# Side-chain swaps in a minibinder against a Kiloniella repeat protein

The target is a tetratricopeptide repeat protein from Kiloniella, or possibly one domain of it.

Target sequence: MKPFFASLLIFIAQIFCSPLQAADLDKGKTALIRGDYPAALTELTPLAEQGNATAQYYLGVMYKEGQGVAPDDALSHQWLTKSAVNGEAQAQMMLGMMYHFGSGVEENMDTARKWYQLAADQGLEEAQTVLVIIAE

Starting binder, 80 residues: LEEQFREVEELLEELKRKHREAGGKKSLSHVRFAAYLFEKVKRKIEKAEREGITEEVRRELEEIMRAVKRLIQRFIAMLQ

This is the structural model for those sequences.
């Protein structure tokens, strides 16, 4: 019976795609520190797709800097925007810098200041410092 | 002001050196950002020199340079 085989395949896929085989954020971070970018991508990509703001931040940085992938400012901006919206202060800081330099987006200092301010409001020292420096 | 600005410049050059030693892929955004901040501080000092440096302006510039030095030192530590 064709429905039986389809149900079995779905059941098998659910078992083999269980959370026990899901990526681990700590493994992804460790791989990044060691420069093992293929391993970092393997661990971080599923977490970022699931909405993990820190994993989204790391993927955004990897695409920005070409770590294990071809540099892609547009894809970096997409991942960093998701991360920043989810409240990751480091991603908010990175977005501020992207609008500041026009990296993957059109330069916009008003938008850059807004992102810097959000990161600074979370206590990120580098964002607080930049807001002081760019004030006239 | 000149000595403190030289200290900022030396820290920026150290950050650039450590970035190259780390393979040139880690923290590139931080290096570009630190370089931007350095140029902004330079412009603020140049403006102050043209307009006259009061004690208030001097204190403000010294505080800004200390903040930039701490920031660059933190970026250097991240490359360890």
């Amino acid at each position: 019976m064709k429905p039986f085989f389809a149900s079995l395949l779905i059941f098998i896929a659910q078992i083999f795609c269980s959370p026990l085989q899901a990526a681990d954020l700590d493994k992804g971070k460790t791989a990044l520190i060691r420069g093992d970018y293929p391993a970092a991508l393997t661990e971080l990509t599923p977490l970022a797709e699931q909405g993990n703001a820190t994993a989204q931040y790391y993927l955004g940085v990897m695409y920005k800097e070409g770590q294990g992938v071809a540099p892609d400012d547009a894809l970096s901006h997409q991942w960093l925007t998701k991360s920043a919206v989810n409240g990751e202060a480091q991603a908010q800081m990175m977005l501020g810098m992207m609008y500041h330099f026009g990296s993957g987006v059109e330069e916009n200092m008003d938008t850059a200041r807004k992102w810097y301010q959000l990161a600074a409001d979370q206590g990120l020292e580098e964002a607080q410092t930049v807001l002081v420096i760019i004030a006239e | 002001l000149e000595e403190q600005f030289r200290e900022v410049e030396e820290l920026l050059e150290e950050l650039k050196r450590k970035h190259r030693e780390a393979g040139g892929k880690k923290s590139l955004s931080h290096v570009r950002f630190a370089a931007y901040l350095f140029e902004k501080v330079k412009r603020k000092i140049e403006k102050a020199e043209r307009e006259g440096i009061t004690e208030e302006v001097r204190r403000e510039l010294e505080e800004i340079m200390r903040a930039v030095k701490r920031l660059i030192q933190r970026f250097i530590a991240m490359l360890q």

The site is mostly helical. Its hydrophobic residues include the target's M93, M94, M97, M98, F101, V130 and I133, and its charged ones include K64, E65, E125 and E126.

Every structure and outcome here is computed, and none rests on a binding measurement. Each trial is compared with the working design, the best so far.

## Trial 1: Y36F and K44H

How do Y36F and K44H change the starting design's standing? It ranks lower with them. Y36 hydrogen-bonds to target H100, and K44 to the backbone of target I133 and A135. Phenylalanine lacks the hydroxyl and histidine has less reach, but the new complex is too uncertain to show what is lost.

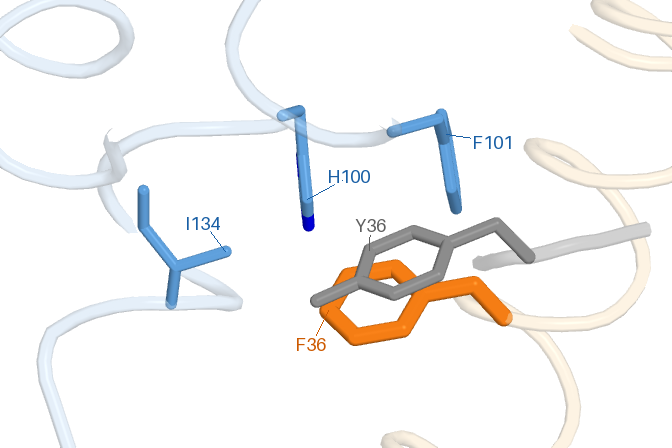
Y36F beside target H100, F101 and I134, with the old side chain gray, the new orange and target residues blue. In every panel, a dashed line is a polar contact in that particular model; some don't hold up in repeat predictions, and the text doesn't count them.

## Trial 2: V68T and R74Y

What do V68T and R74Y do? Predicted binding is about the same, so the start remains the working design. Threonine, like valine, rests against target I133. Tyrosine trades a salt bridge with target E126 for packing there and a hydrogen bond to target Q90, perhaps an even exchange.

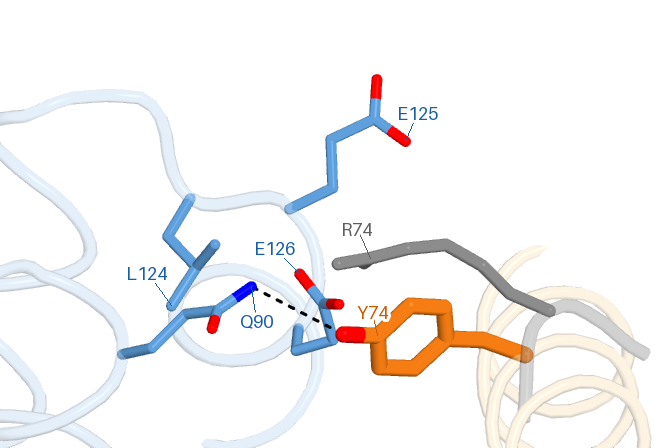
R74Y beside target Q90, E125 and E126.

## Trial 3: S29M and R32D

Where do S29M and R32D place the design? It ranks higher, and both swaps carry forward. S29 only grazes the target, whereas methionine lies against target K64, M94, M97 and M98. R32D removes a positive charge near target K64 and touches target F101. Hydrophobic burial or reduced repulsion could contribute.

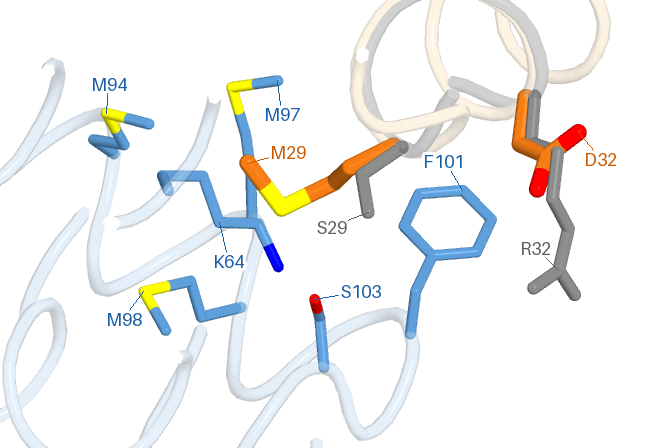
S29M and R32D near target K64, M94, M97 and F101, with the old binder overlaid on the new pose.

## Trial 4: K40Y and K44N

What follows from K40Y with K44N? Predicted binding is much weaker. Y40 keeps lysine's contact with target I133 and hydrogen-bonds to target E136. However, the shorter N44 gives up both packing against target I133 and a salt bridge with target E136, a plausible cost.

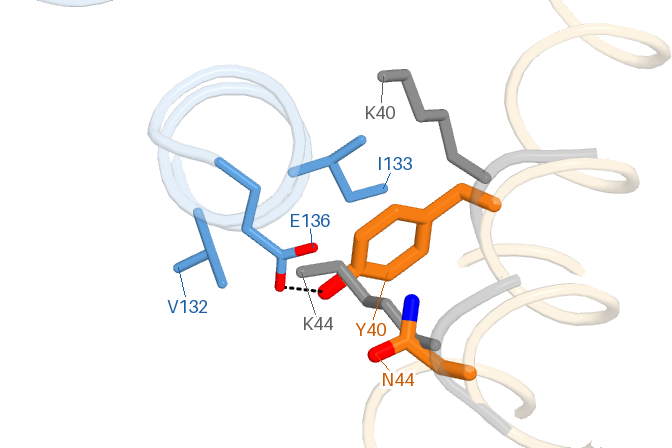
K40Y and K44N beside target V132, I133 and E136.

## Trial 5: K25I and L71P

How does a design with K25I and L71P fare? It ranks lower. Binder position 25 makes little contact before or after, and P71 still meets target E126. But the binder shifts, and its K44 and I64 leave target I133, possibly because proline distorts the third helix.

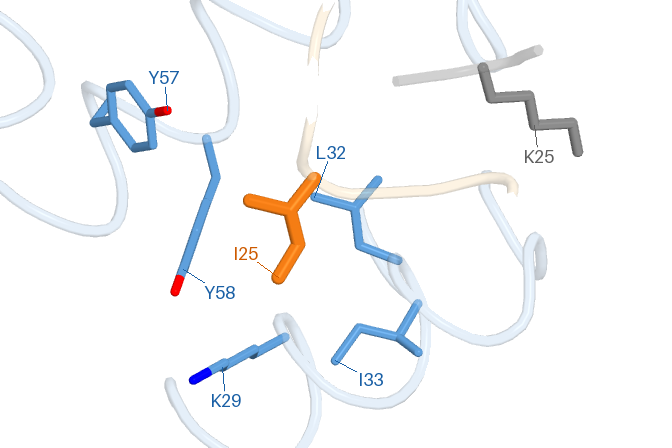
K25I near target L32 and I33, with the old binder overlaid on the new pose.

## Trial 6: S27M and K44R

What is the effect of S27M and K44R? They are predicted to strengthen binding and join the working design. Binder position 27 keeps its backbone hydrogen bond to target E65 but leaves target K64. R44 stays against target I133, exchanging the salt bridge for hydrogen bonds to the backbone of target V132 and I133. Arginine's multiple donors may suit this helix end, though neither swap is tested alone here.

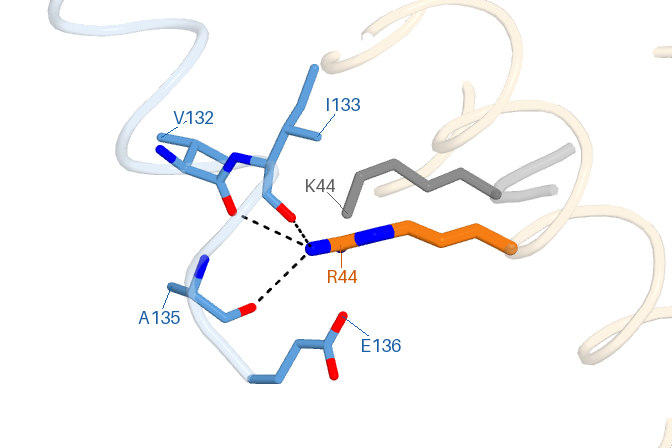
K44R beside target V132, I133, A135 and E136.

## Trial 7: M27G and M29S

What happens with M27G and M29S? The design ranks far lower. G27 loses the backbone bond to target E65, and S29 has no lasting contact where methionine covered target M94, M97 and M98. A looser loop and an uncovered hydrophobic patch may both matter.

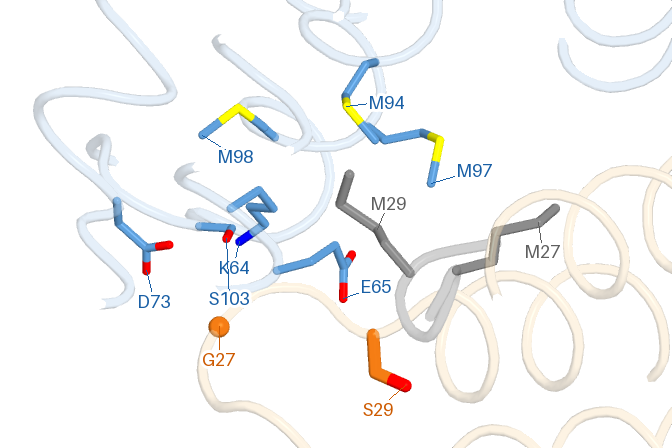
M27G and M29S near target E65, M94, M97 and M98.

## Trial 8: Y36I and R44W

How does predicted binding respond to Y36I and R44W? It is much weaker. Y36 touches target H100, F101 and I134, of which isoleucine keeps only F101. Tryptophan leans on target E136 without arginine's bonds to the backbone. Either loss could be responsible.

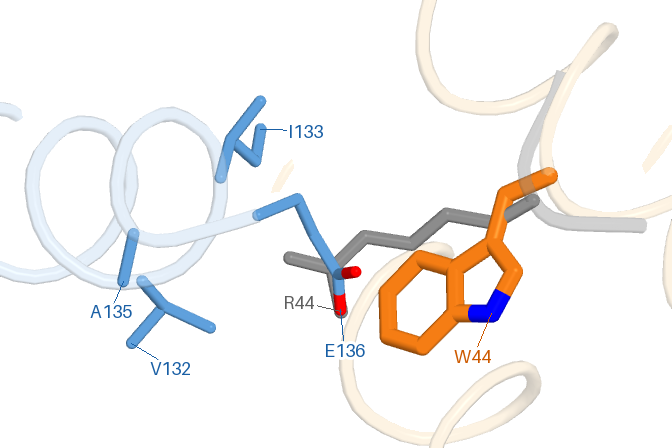
R44W beside target V132, I133 and E136.

## Trial 9: L37F

What does L37F do alone? It is predicted to weaken binding. Leucine fits against target V130 and I133, while phenylalanine meets target H100, I133 and I134. The binder's F33, Y36 and K40 each lose a contact, suggesting that the ring crowds its neighbours despite gains elsewhere.

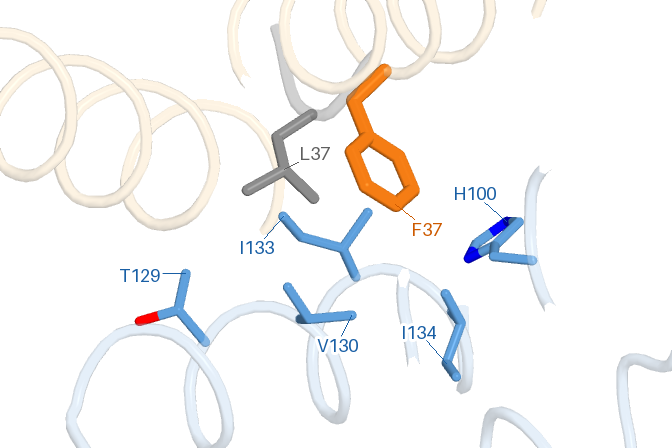
L37F among target H100, V130, I133 and I134.

## Trial 10: L37Y and F75R

Where does L37Y with F75R rank? Far lower than the working design. Y37 retains leucine's partners, and R75 turns packing against target E126 into a salt bridge. Yet the binder's Y36 and R44 lose packing against target I134 and I133, respectively, perhaps through crowding.

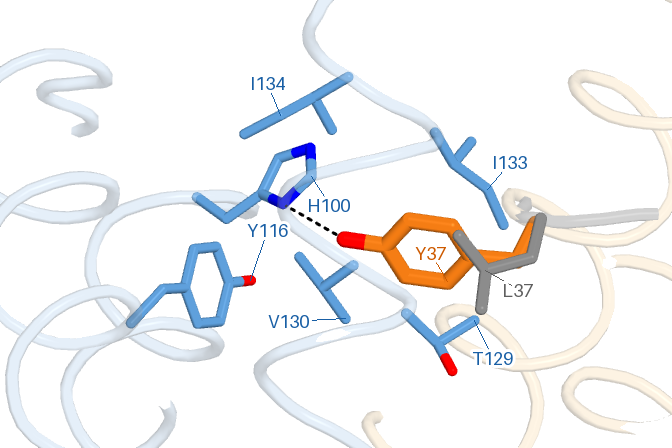
L37Y among target V130, I133 and I134.

## Trial 11: F33Y and L37Y

What if F33Y accompanies L37Y? Predicted binding is much weaker. Y33 gains hydrogen bonds to target H100, Y116 and the M97 backbone, but leaves target M93 and V130. The binder's R44 also loses its bond to target V132. New polar contacts apparently fail to offset the disturbed fit.

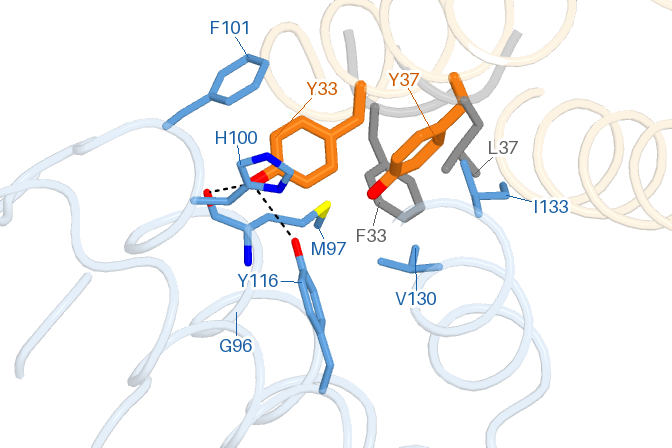
F33Y and L37Y among target M97, H100, Y116 and V130.

## Trial 12: M29V and F33Y

How do M29V and F33Y perform together? The pair ranks far lower. Valine reaches target M94 and M97 but misses M98. Y33 keeps phenylalanine's partners and hydrogen-bonds to the backbone of target E126. Shorter reach and a hydroxyl in nonpolar surroundings may each carry a cost.

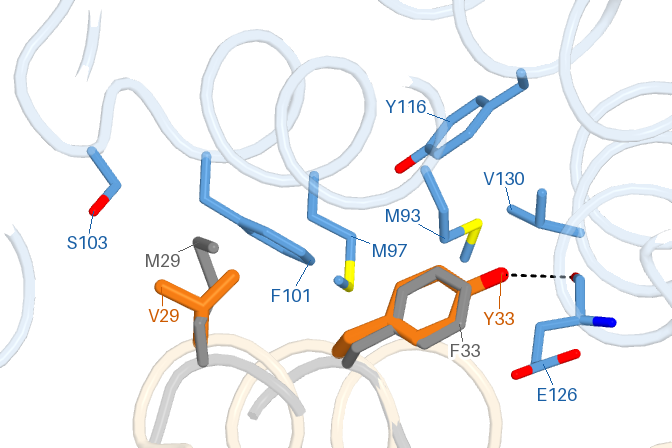
M29V and F33Y near target M93, M97, F101 and E126.

## Trial 13: H30I and K40Y

What comes of H30I and K40Y? They are predicted to weaken binding greatly. I30 loses histidine's contact with target M97, while Y40 keeps target I133 and adds E136. The binder's Y36, L37 and R44 also lose contacts, so the disruption seems to spread along the helix.

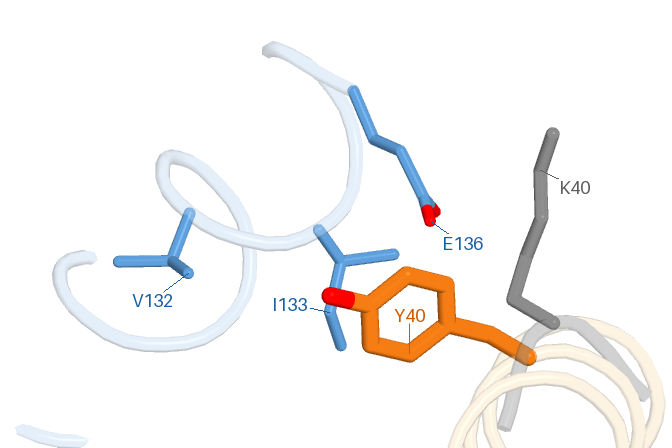
K40Y beside target V132, I133 and E136.

## Trial 14: F33Y

How does F33Y fare by itself? It ranks lower. Tyrosine keeps target M93, M97, F101 and V130 as partners and adds Y116, so the contacts do not explain the drop. Stripping water from the hydroxyl is one possible penalty.

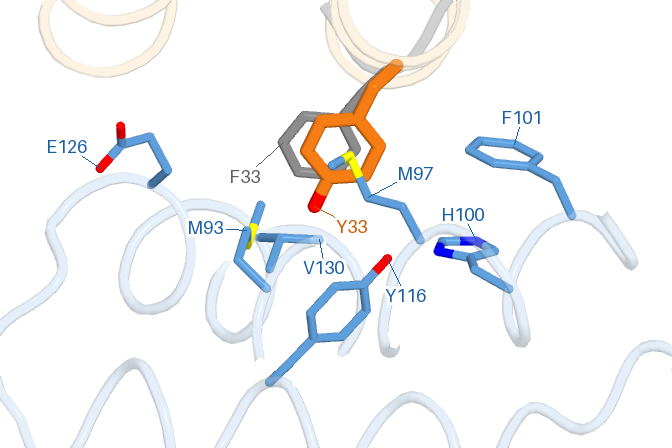
F33Y among target M93, M97, F101, Y116 and V130.

## Trial 15: K25R and D32R

What do K25R and D32R bring? Predicted binding is stronger, and both enter the working design. R25 settles against target E65 and P71, and R32 against target F101, where their predecessors made only glancing contact. Since the starting arginine returns at binder position 32, a negative charge there appears unnecessary.

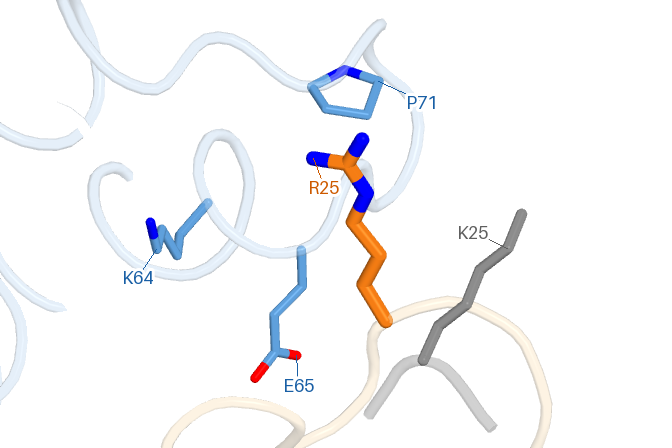
K25R beside target K64, E65 and P71.

## Trial 16: R44K

What difference does R44K make? Predicted binding is essentially unchanged, and arginine stays. Lysine loses the bond to target V132 but still touches target I133 and bonds to its backbone, which seems sufficient. This cautions against crediting K44R alone for trial 6.

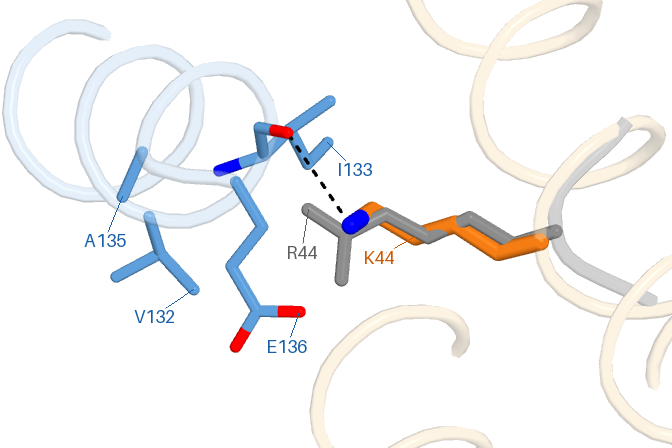
R44K beside target V132, I133 and A135.

## Trial 17: V68F

Where does V68F leave the design? It ranks higher, and the swap is kept. Valine only brushes target T129 and I133, whereas phenylalanine packs against the latter, probably filling spare room. Elsewhere, the binder's R25 gains a hydrogen bond to the backbone of target E65, though its Y36 loses some packing.

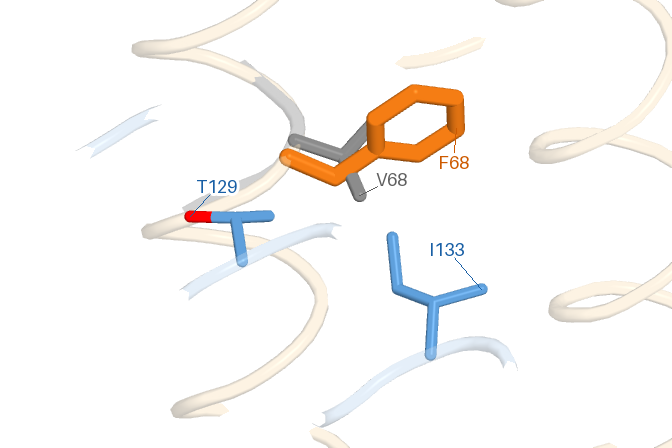
V68F beside target T129 and I133.

## Trial 18: R44F

How does R44F affect predicted binding? It becomes weaker. Arginine hydrogen-bonds to the backbone of target V132, I133 and A135. Phenylalanine lies against target I133 and E136, but its ring cannot make those bonds, which likely explains the decline.

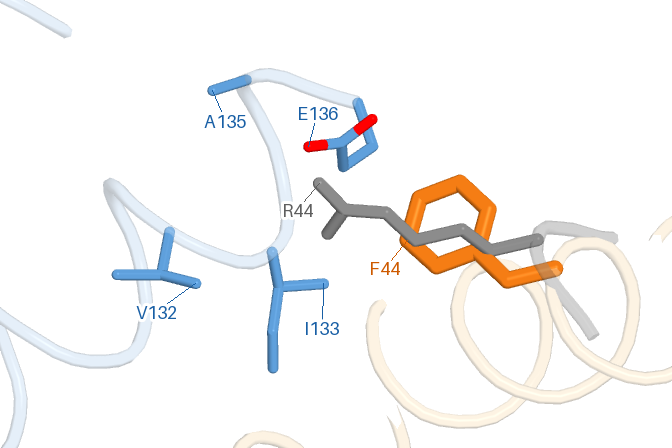
R44F beside target V132, I133, A135 and E136.

## The design with K25R, S27M, S29M, K44R and V68F

The best design overall comes from trial 17. It ranks far higher than the start, and its interface is confidently predicted.

Final sequence: LEEQFREVEELLEELKRKHREAGGRKMLMHVRFAAYLFEKVKRRIEKAEREGITEEVRRELEEIMRAFKRLIQRFIAMLQ

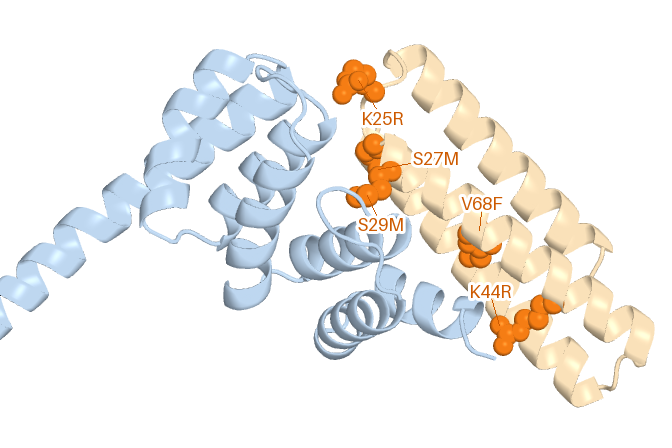
The final complex, with the target pale blue, the binder pale orange and side chains that differ from the start as orange spheres.

## What this target wants from a binder

The predictions favor a closely fitted hydrophobic centre. Binder position 29 suits a long, flexible nonpolar side chain over target M94, M97 and M98, with the binder's H30 alongside. Position 33 suits phenylalanine against target M93, M97, F101 and V130. Target I133 is best served by leucine at binder position 37 and phenylalanine at 68.

Around that centre, they favor a long hydrogen-bond donor, arginine or lysine, at binder position 44. The best design also holds target E65 through its R25 and the backbone of its M27, while its R70 and R74 form salt bridges with target E125 and E126.

Single swaps argue against tyrosine at binder position 33 and phenylalanine at 37 or 44. Paired swaps suggest, less firmly, avoiding short side chains at 29 or 44, tyrosine at 37 or 40, and proline in the third helix.